Mutating a nanobody against NusB

The site on the bacterial transcription antitermination protein NusB poses a mixed chemical problem. Its helices present valine, leucine and alanine side chains among arginines and glutamates, so a binder has to cover a greasy surface while accommodating charges of both signs. Every gain, loss and tie described here is estimated by computation rather than measured, as is every structure.

Target sequence: MQEPLAPKQGRRTRGRKVTREERMETRGRARALQALYAADLRDLTQVKRIATTVFDDLAIDPAERLFASRLIATVADRGAVLDAALVEVTANWRLERLGAIERSVLRLAAAELAREETPVKVVLQEAVHLAERYGTERSARFVNGVLDAYARRLGRL

Starting nanobody: QVQLVESGGGSAQPGGSLRLSCAVSGSISDILFMGWFRQAPGKQRELVARINGFSDGTNYADSVKGRFTISRDNGWNTVYLQSNSLKPEDSAVYYCNVFAYDEEEGRLEDYWGQGTQVTVSS

Predicted starting complex, target first:
């Protein structure tokens, strides 16, 4: 069975104790990432069902769940167009060749950017934060570069 | 085959109105944006207004905010541009545009109409 996604151990997380207040939307993005990661390792076509299980297991608060569920629904319903846009801006690099963290963060942020309801800077900052928290500094730099190109392709920047 | 056909262009007096329509036919299943661009002689084609296919939100060029309104039918088969308080500088060829995923080509595509002329007398 797949390992549940968890923050990197041993990393000093200044956001935990000093700098970043956990907004409901920030927690919701982390929950959506956890669900996308789980679905990606199992069967992405079942992402809505898998997300329900993940959210139940995490016992997340209703506001977080609603926010996360909206992002998951966008990925589930419009995933083909989101993936196509991501492939285009990565010079046709195949998504399956990425690490699962990078791929999942990219899909989540691409969905949020496509809706144009969250400011671009916020989406990019939150995506970089997720990539740092669940991946590496290299993951965060890669994610930032791809999402910048993606936002420009959509005419958001 | 995707086809976009504009109508409603023509001549107007300053301060007048025109309603542009674009009929979209063919198999388009996954629209990112639908809207209008324009191009005046000697200038680059520029975005006028668009509707977001994910959120149904609208975006306008600064030069037309408050004067132009974009809308669509429920089926994404027609997009409209209500152009009020027209100025001579609005004179241009107006193009309908759909930006969508093309399943047959496996990529994002811009689809364009042939354009309709809008002329506002000076």

Numbering runs sequentially along each chain, without an antibody scheme. Initially, the nanobody's CDR1 loop lies against target R78 and V81, CDR2 meets target A114 to E116, and CDR3 reaches target A84, A85 and R153. Each round mutates the best design so far, the incumbent.

Round 1 makes G57L in CDR2, where the glycine has no lasting contact with the target. The mutation is predicted to be beneficial and is kept. Leucine rests against target E117, probably adding some buried surface at the edge of the interface.

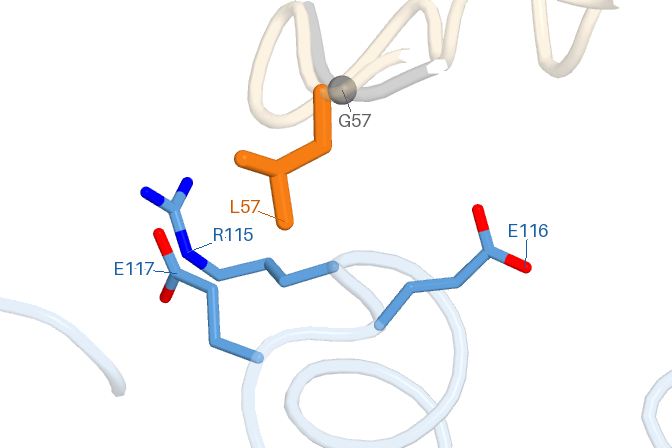
G57L near target R115, E116 and E117, with the old side chain gray, the new one orange and target residues blue. In every panel, a dashed line is a polar contact in that particular model; the text counts only contacts that most of the models share.

Round 2 tries F54G in CDR2. The phenylalanine touches target T74, R78, V81, L82, A114 and R115, and its backbone hydrogen-bonds to R115. The prediction is strongly deleterious. The variant cannot be placed reliably on NusB, which suggests that the ring anchors the loop.

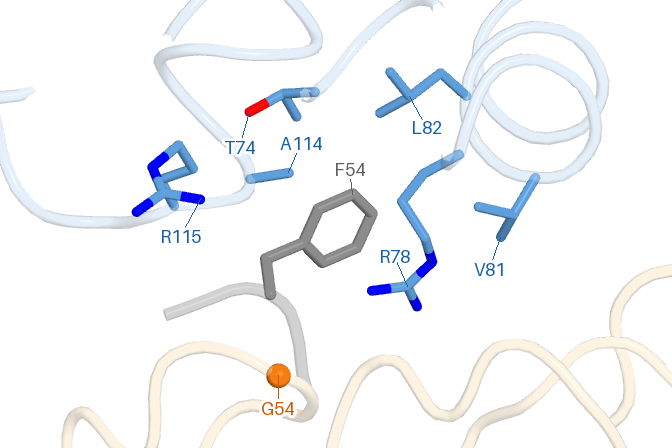
F54G overlaid on the incumbent's pose, with target T74, R78, V81, L82, A114 and R115.

In round 3, R50V replaces a CDR2 arginine that forms a salt bridge with target E116. This is predicted to be highly deleterious. No dependable complex emerges, plausibly because valine has neither the charge nor the reach to pair with the glutamate.

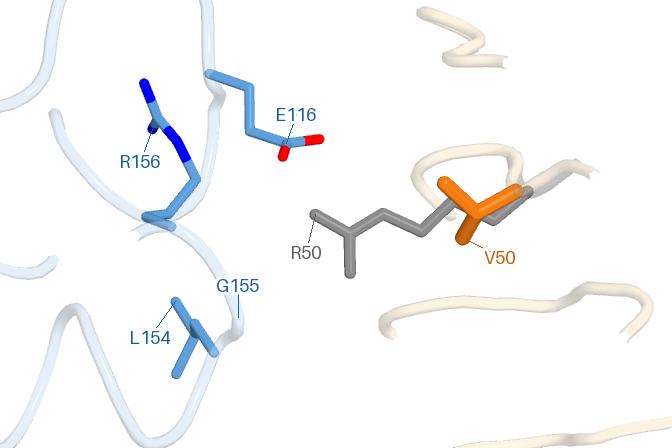
R50V overlaid on the incumbent's pose, with target E116, L154, G155 and R156.

Round 4 introduces S55P in CDR2. The serine hydrogen-bonds to the backbone of target R115 and touches R115 and E117. A strongly deleterious effect is predicted, and the binding mode becomes uncertain. Proline removes the hydroxyl and restricts the backbone, either of which could unseat the loop.

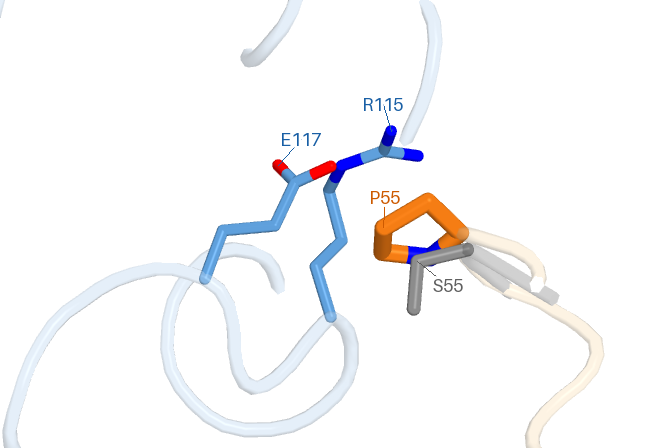
S55P overlaid on the incumbent's pose, beside target R115 and E117.

Round 5 makes L32F in CDR1, where leucine sits against target V81 and L154. Predicted to be beneficial, it joins G57L in the incumbent. Phenylalanine has the same partners and may fill the space between them better. Elsewhere, binder L108 gains contact and a backbone hydrogen bond with target E88, while binder D30 and F54 lose their packing against target R78 and V81, respectively.

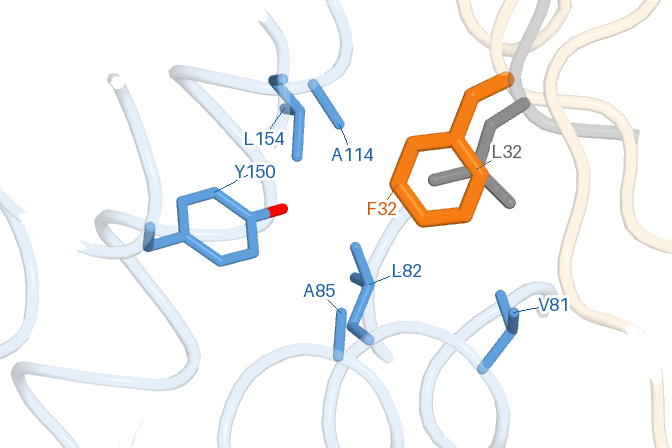
L32F among target V81, L82, A85, A114, Y150 and L154.

Round 6 tests S55L, at the serine that bonds to the target R115 backbone and touches E117. The mutation is predicted to be severely deleterious, leaving no trustworthy placement. Since leucine and proline fare alike, loss of the small hydrogen-bonding side chain is a simpler explanation than backbone rigidity alone.

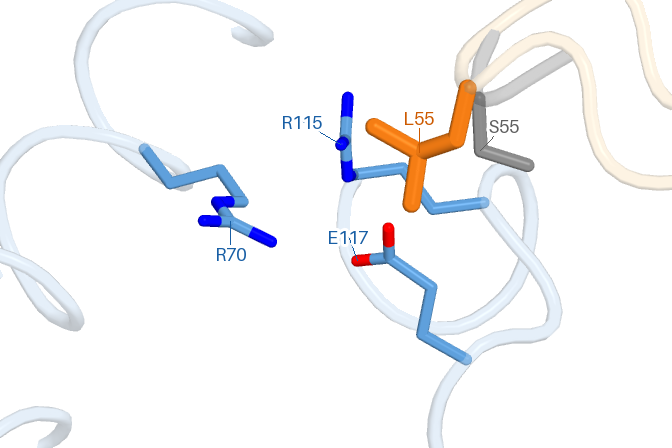
S55L overlaid on the incumbent's pose, with target R70, R115 and E117.

Round 7 combines F33N and R50E. Binder F33 in CDR1 contacts target E116 and L154, and binder R50 pairs with that same glutamate. The combination is predicted to be strongly deleterious, with no settled complex. Repulsion between glutamates is a likely contributor, but it cannot be separated from the loss of the ring.

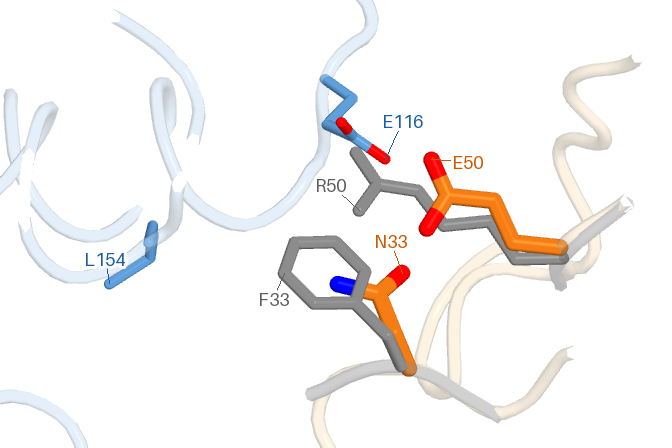
F33N and R50E overlaid on the incumbent's pose, with target E116 and L154.

Round 8 pairs D30N with M34I in CDR1. The aspartate touches target V81, while the methionine has no persistent target partner. The predicted effect is neutral, so the incumbent stays. Asparagine still meets V81, isoleucine makes no regular contact, and the backbone of binder S29 gains a hydrogen bond to target R78 without evident advantage.

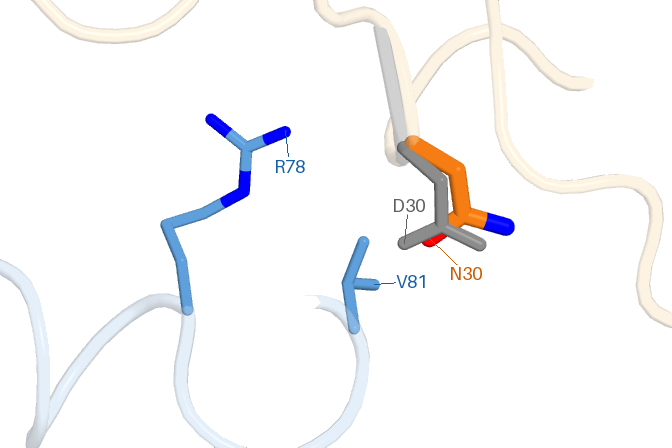
D30N beside target R78 and V81.

Round 9 takes D30N alone, again at the contact with target V81. It too is predicted to be neutral and is set aside. That contact survives, although binder Y101 loses its own with V81. The negative charge at binder position 30 appears dispensable.

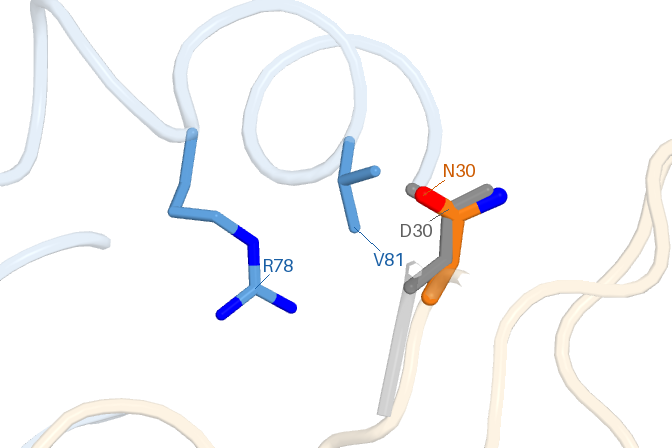
D30N as a single mutation, with target R78 and V81.

Round 10 brings together F32Y and R50N, changing the ring against target V81 and L154 and the arginine paired with target E116. The prediction is highly deleterious, and the nanobody finds no convincing orientation. Round 3 makes the lost salt bridge a suspect, though this pair alone cannot assign blame.

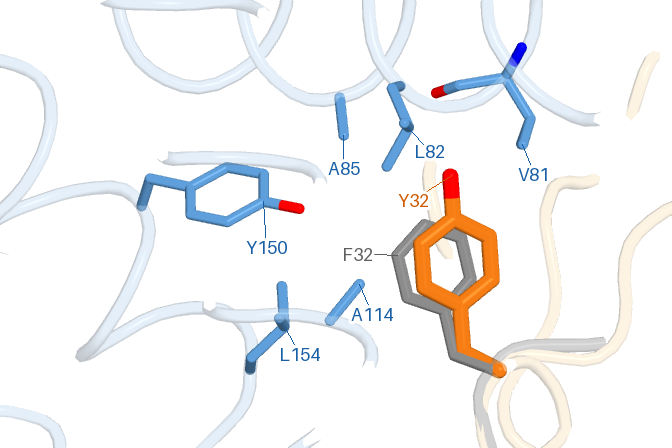
F32Y overlaid on the incumbent's pose, with target V81, L82, A85, A114, Y150 and L154.

Round 11 isolates F32Y at the contact with target V81 and L154. Alone it is predicted to be neutral, and it is not kept. Tyrosine retains both partners, touches target A114 and hydrogen-bonds to target Y150. Binder F54 and Y101 also gain contacts, but losses at binder N52, F99 and L108 may offset them. This points to R50N as the problem in round 10.

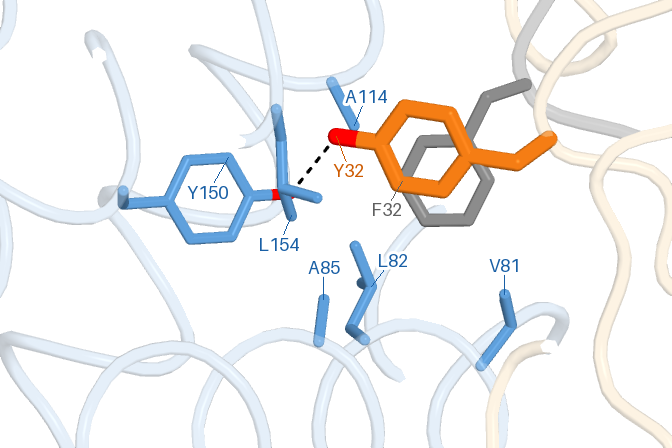
F32Y among target V81, L82, A85, A114, Y150 and L154.

Round 12 makes L57K and E105L. The leucine touches target E117, and the CDR3 glutamate has no stable target contact. Together they are predicted to be neutral, and neither is retained. Lysine keeps the E117 contact and hydrogen-bonds to the target E116 backbone, while binder L105 remains unengaged. Lysine's long aliphatic stem may stand in for leucine.

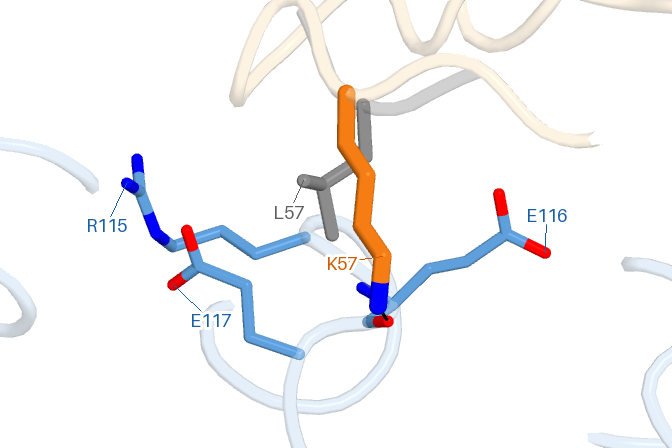
L57K near target R115, E116 and E117.

Round 13 tries F54K, replacing the ring that lies among target T74, R78, L82, A114 and R115. A severely deleterious outcome is predicted, without a reliable complex. Lysine lacks the broad nonpolar face and would probably bring a positive charge close to two target arginines.

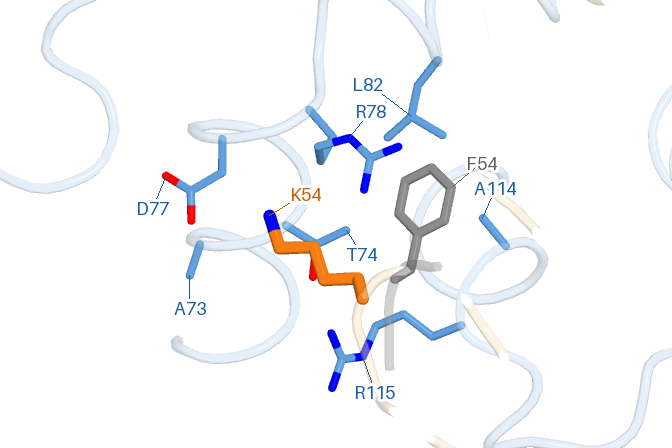
F54K overlaid on the incumbent's pose, with target residues including T74, R78, L82, A114 and R115.

In round 14, Y101V shortens a CDR3 side chain that spans target V81 and A84. This is predicted to be deleterious. Valine reaches only V81, and although binder F54 regains contact with that residue, the smaller side chain seems to cover too little of the helix.

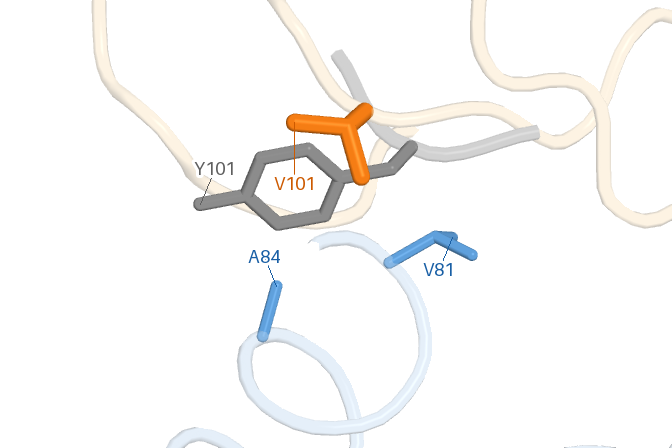
Y101V beside target V81 and A84.

Round 15 tests F54I, at the ring contacting target T74, R78, L82, A114 and R115. It is predicted to be strongly deleterious. Isoleucine keeps only R78 and A114, and the backbone hydrogen bond to R115 disappears. Binder R50 also ends up near the like charge of target R156, and binder L108 loses packing against target E88. Hydrophobicity alone apparently cannot replace the ring's size and shape.

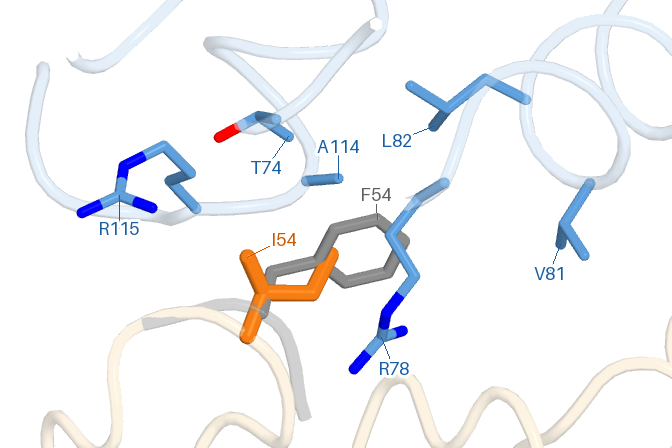
F54I among target T74, R78, V81, L82, A114 and R115.

Round 16 combines F33Y and Y101W. The phenylalanine touches target E116 and L154, and the tyrosine touches target V81 and A84. The pair is predicted to be beneficial, and both enter the incumbent. Binder Y33 trades the old packing for a hydrogen bond to the target L154 backbone, while W101 keeps both partners and adds target E88. Binder L57 shifts from target E117 to E116, and binder F99 and L108 lose packing against target R153 and E88, respectively. The new bond, the larger ring or both could account for the gain.

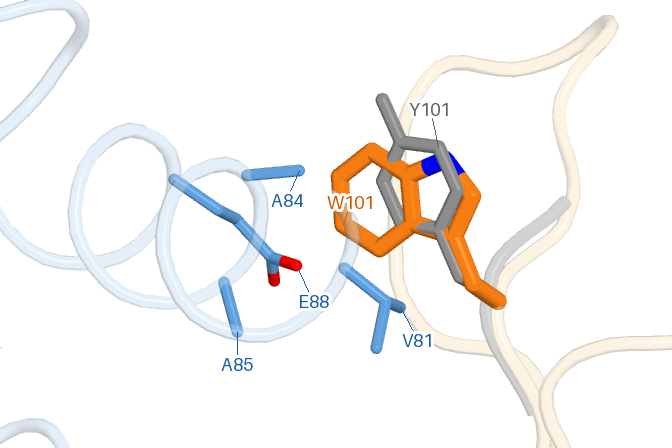
Y101W with target V81, A84, A85 and E88.

Round 17 makes L57K alone, with the leucine now resting on target E116. The prediction is neutral, so leucine stays. Lysine preserves the contact and hydrogen-bonds to that residue's backbone, perhaps merely replacing a bond to water.

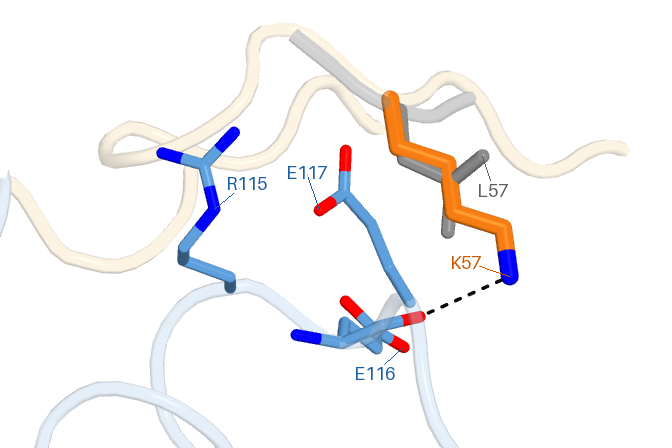
L57K beside target R115, E116 and E117.

Round 18 introduces N52E in CDR2. The asparagine touches target R115 and hydrogen-bonds to target E116 and the A114 backbone. The mutation is predicted to be highly deleterious, and no credible docking remains. Glutamate cannot donate hydrogen bonds as the amide does, and it probably repels E116.

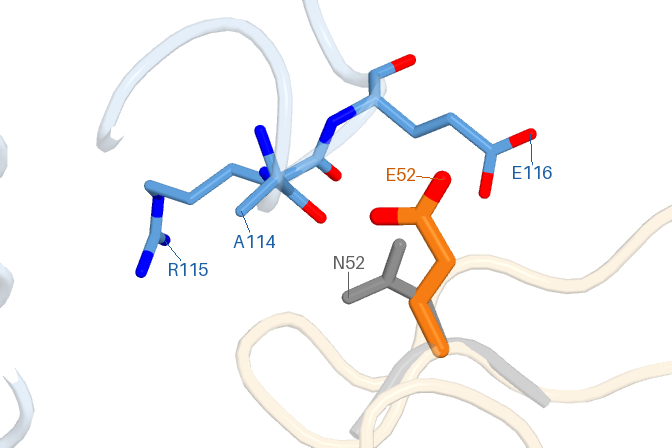
N52E overlaid on the incumbent's pose, with target A114, R115 and E116.

The best design overall comes from round 16 and carries L32F, F33Y, G57L and Y101W. It is predicted to be far better than the start, with a confidently modelled interface.

Final nanobody: QVQLVESGGGSAQPGGSLRLSCAVSGSISDIFYMGWFRQAPGKQRELVARINGFSDLTNYADSVKGRFTISRDNGWNTVYLQSNSLKPEDSAVYYCNVFAWDEEEGRLEDYWGQGTQVTVSS

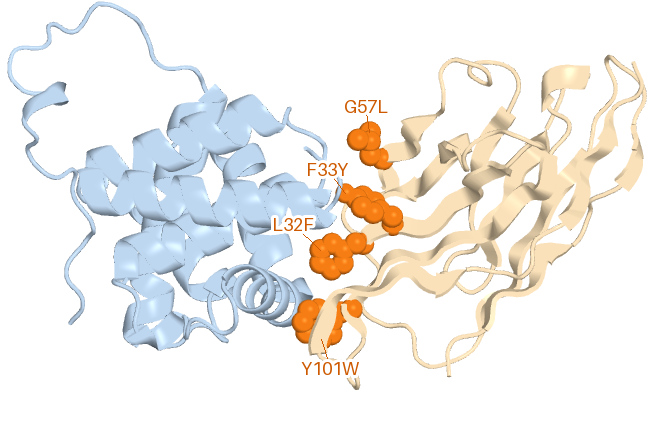
The final complex, with NusB pale blue, the nanobody pale orange and side chains that differ from the start as orange spheres.

The predictions favor a binder built around four CDR2 residues: R50 for a salt bridge to target E116, N52 for hydrogen bonds to target A114 and E116, F54 for an aromatic face among target T74, R78, L82, A114 and R115, and S55 for a small hydroxyl against the target R115 backbone. They disfavor removing the positive charge at 50, placing an acid at 52, exchanging the ring at 54 for a tiny, branched or charged residue, and putting proline or leucine at 55.

Around that core, they favor large aromatics on the target's nonpolar patch: phenylalanine or tyrosine at binder position 32 against target V81 and L154, and a broad ring rather than valine at 101 along target V81 and A84. Binder W101 and Y33 are supported as a pair. Binder position 57 does better with leucine than glycine and accepts lysine, while position 30 takes aspartate or asparagine. An extra hydrogen bond is not enough to ensure stronger predicted binding, and every gain comes with a larger side chain and the four core residues intact.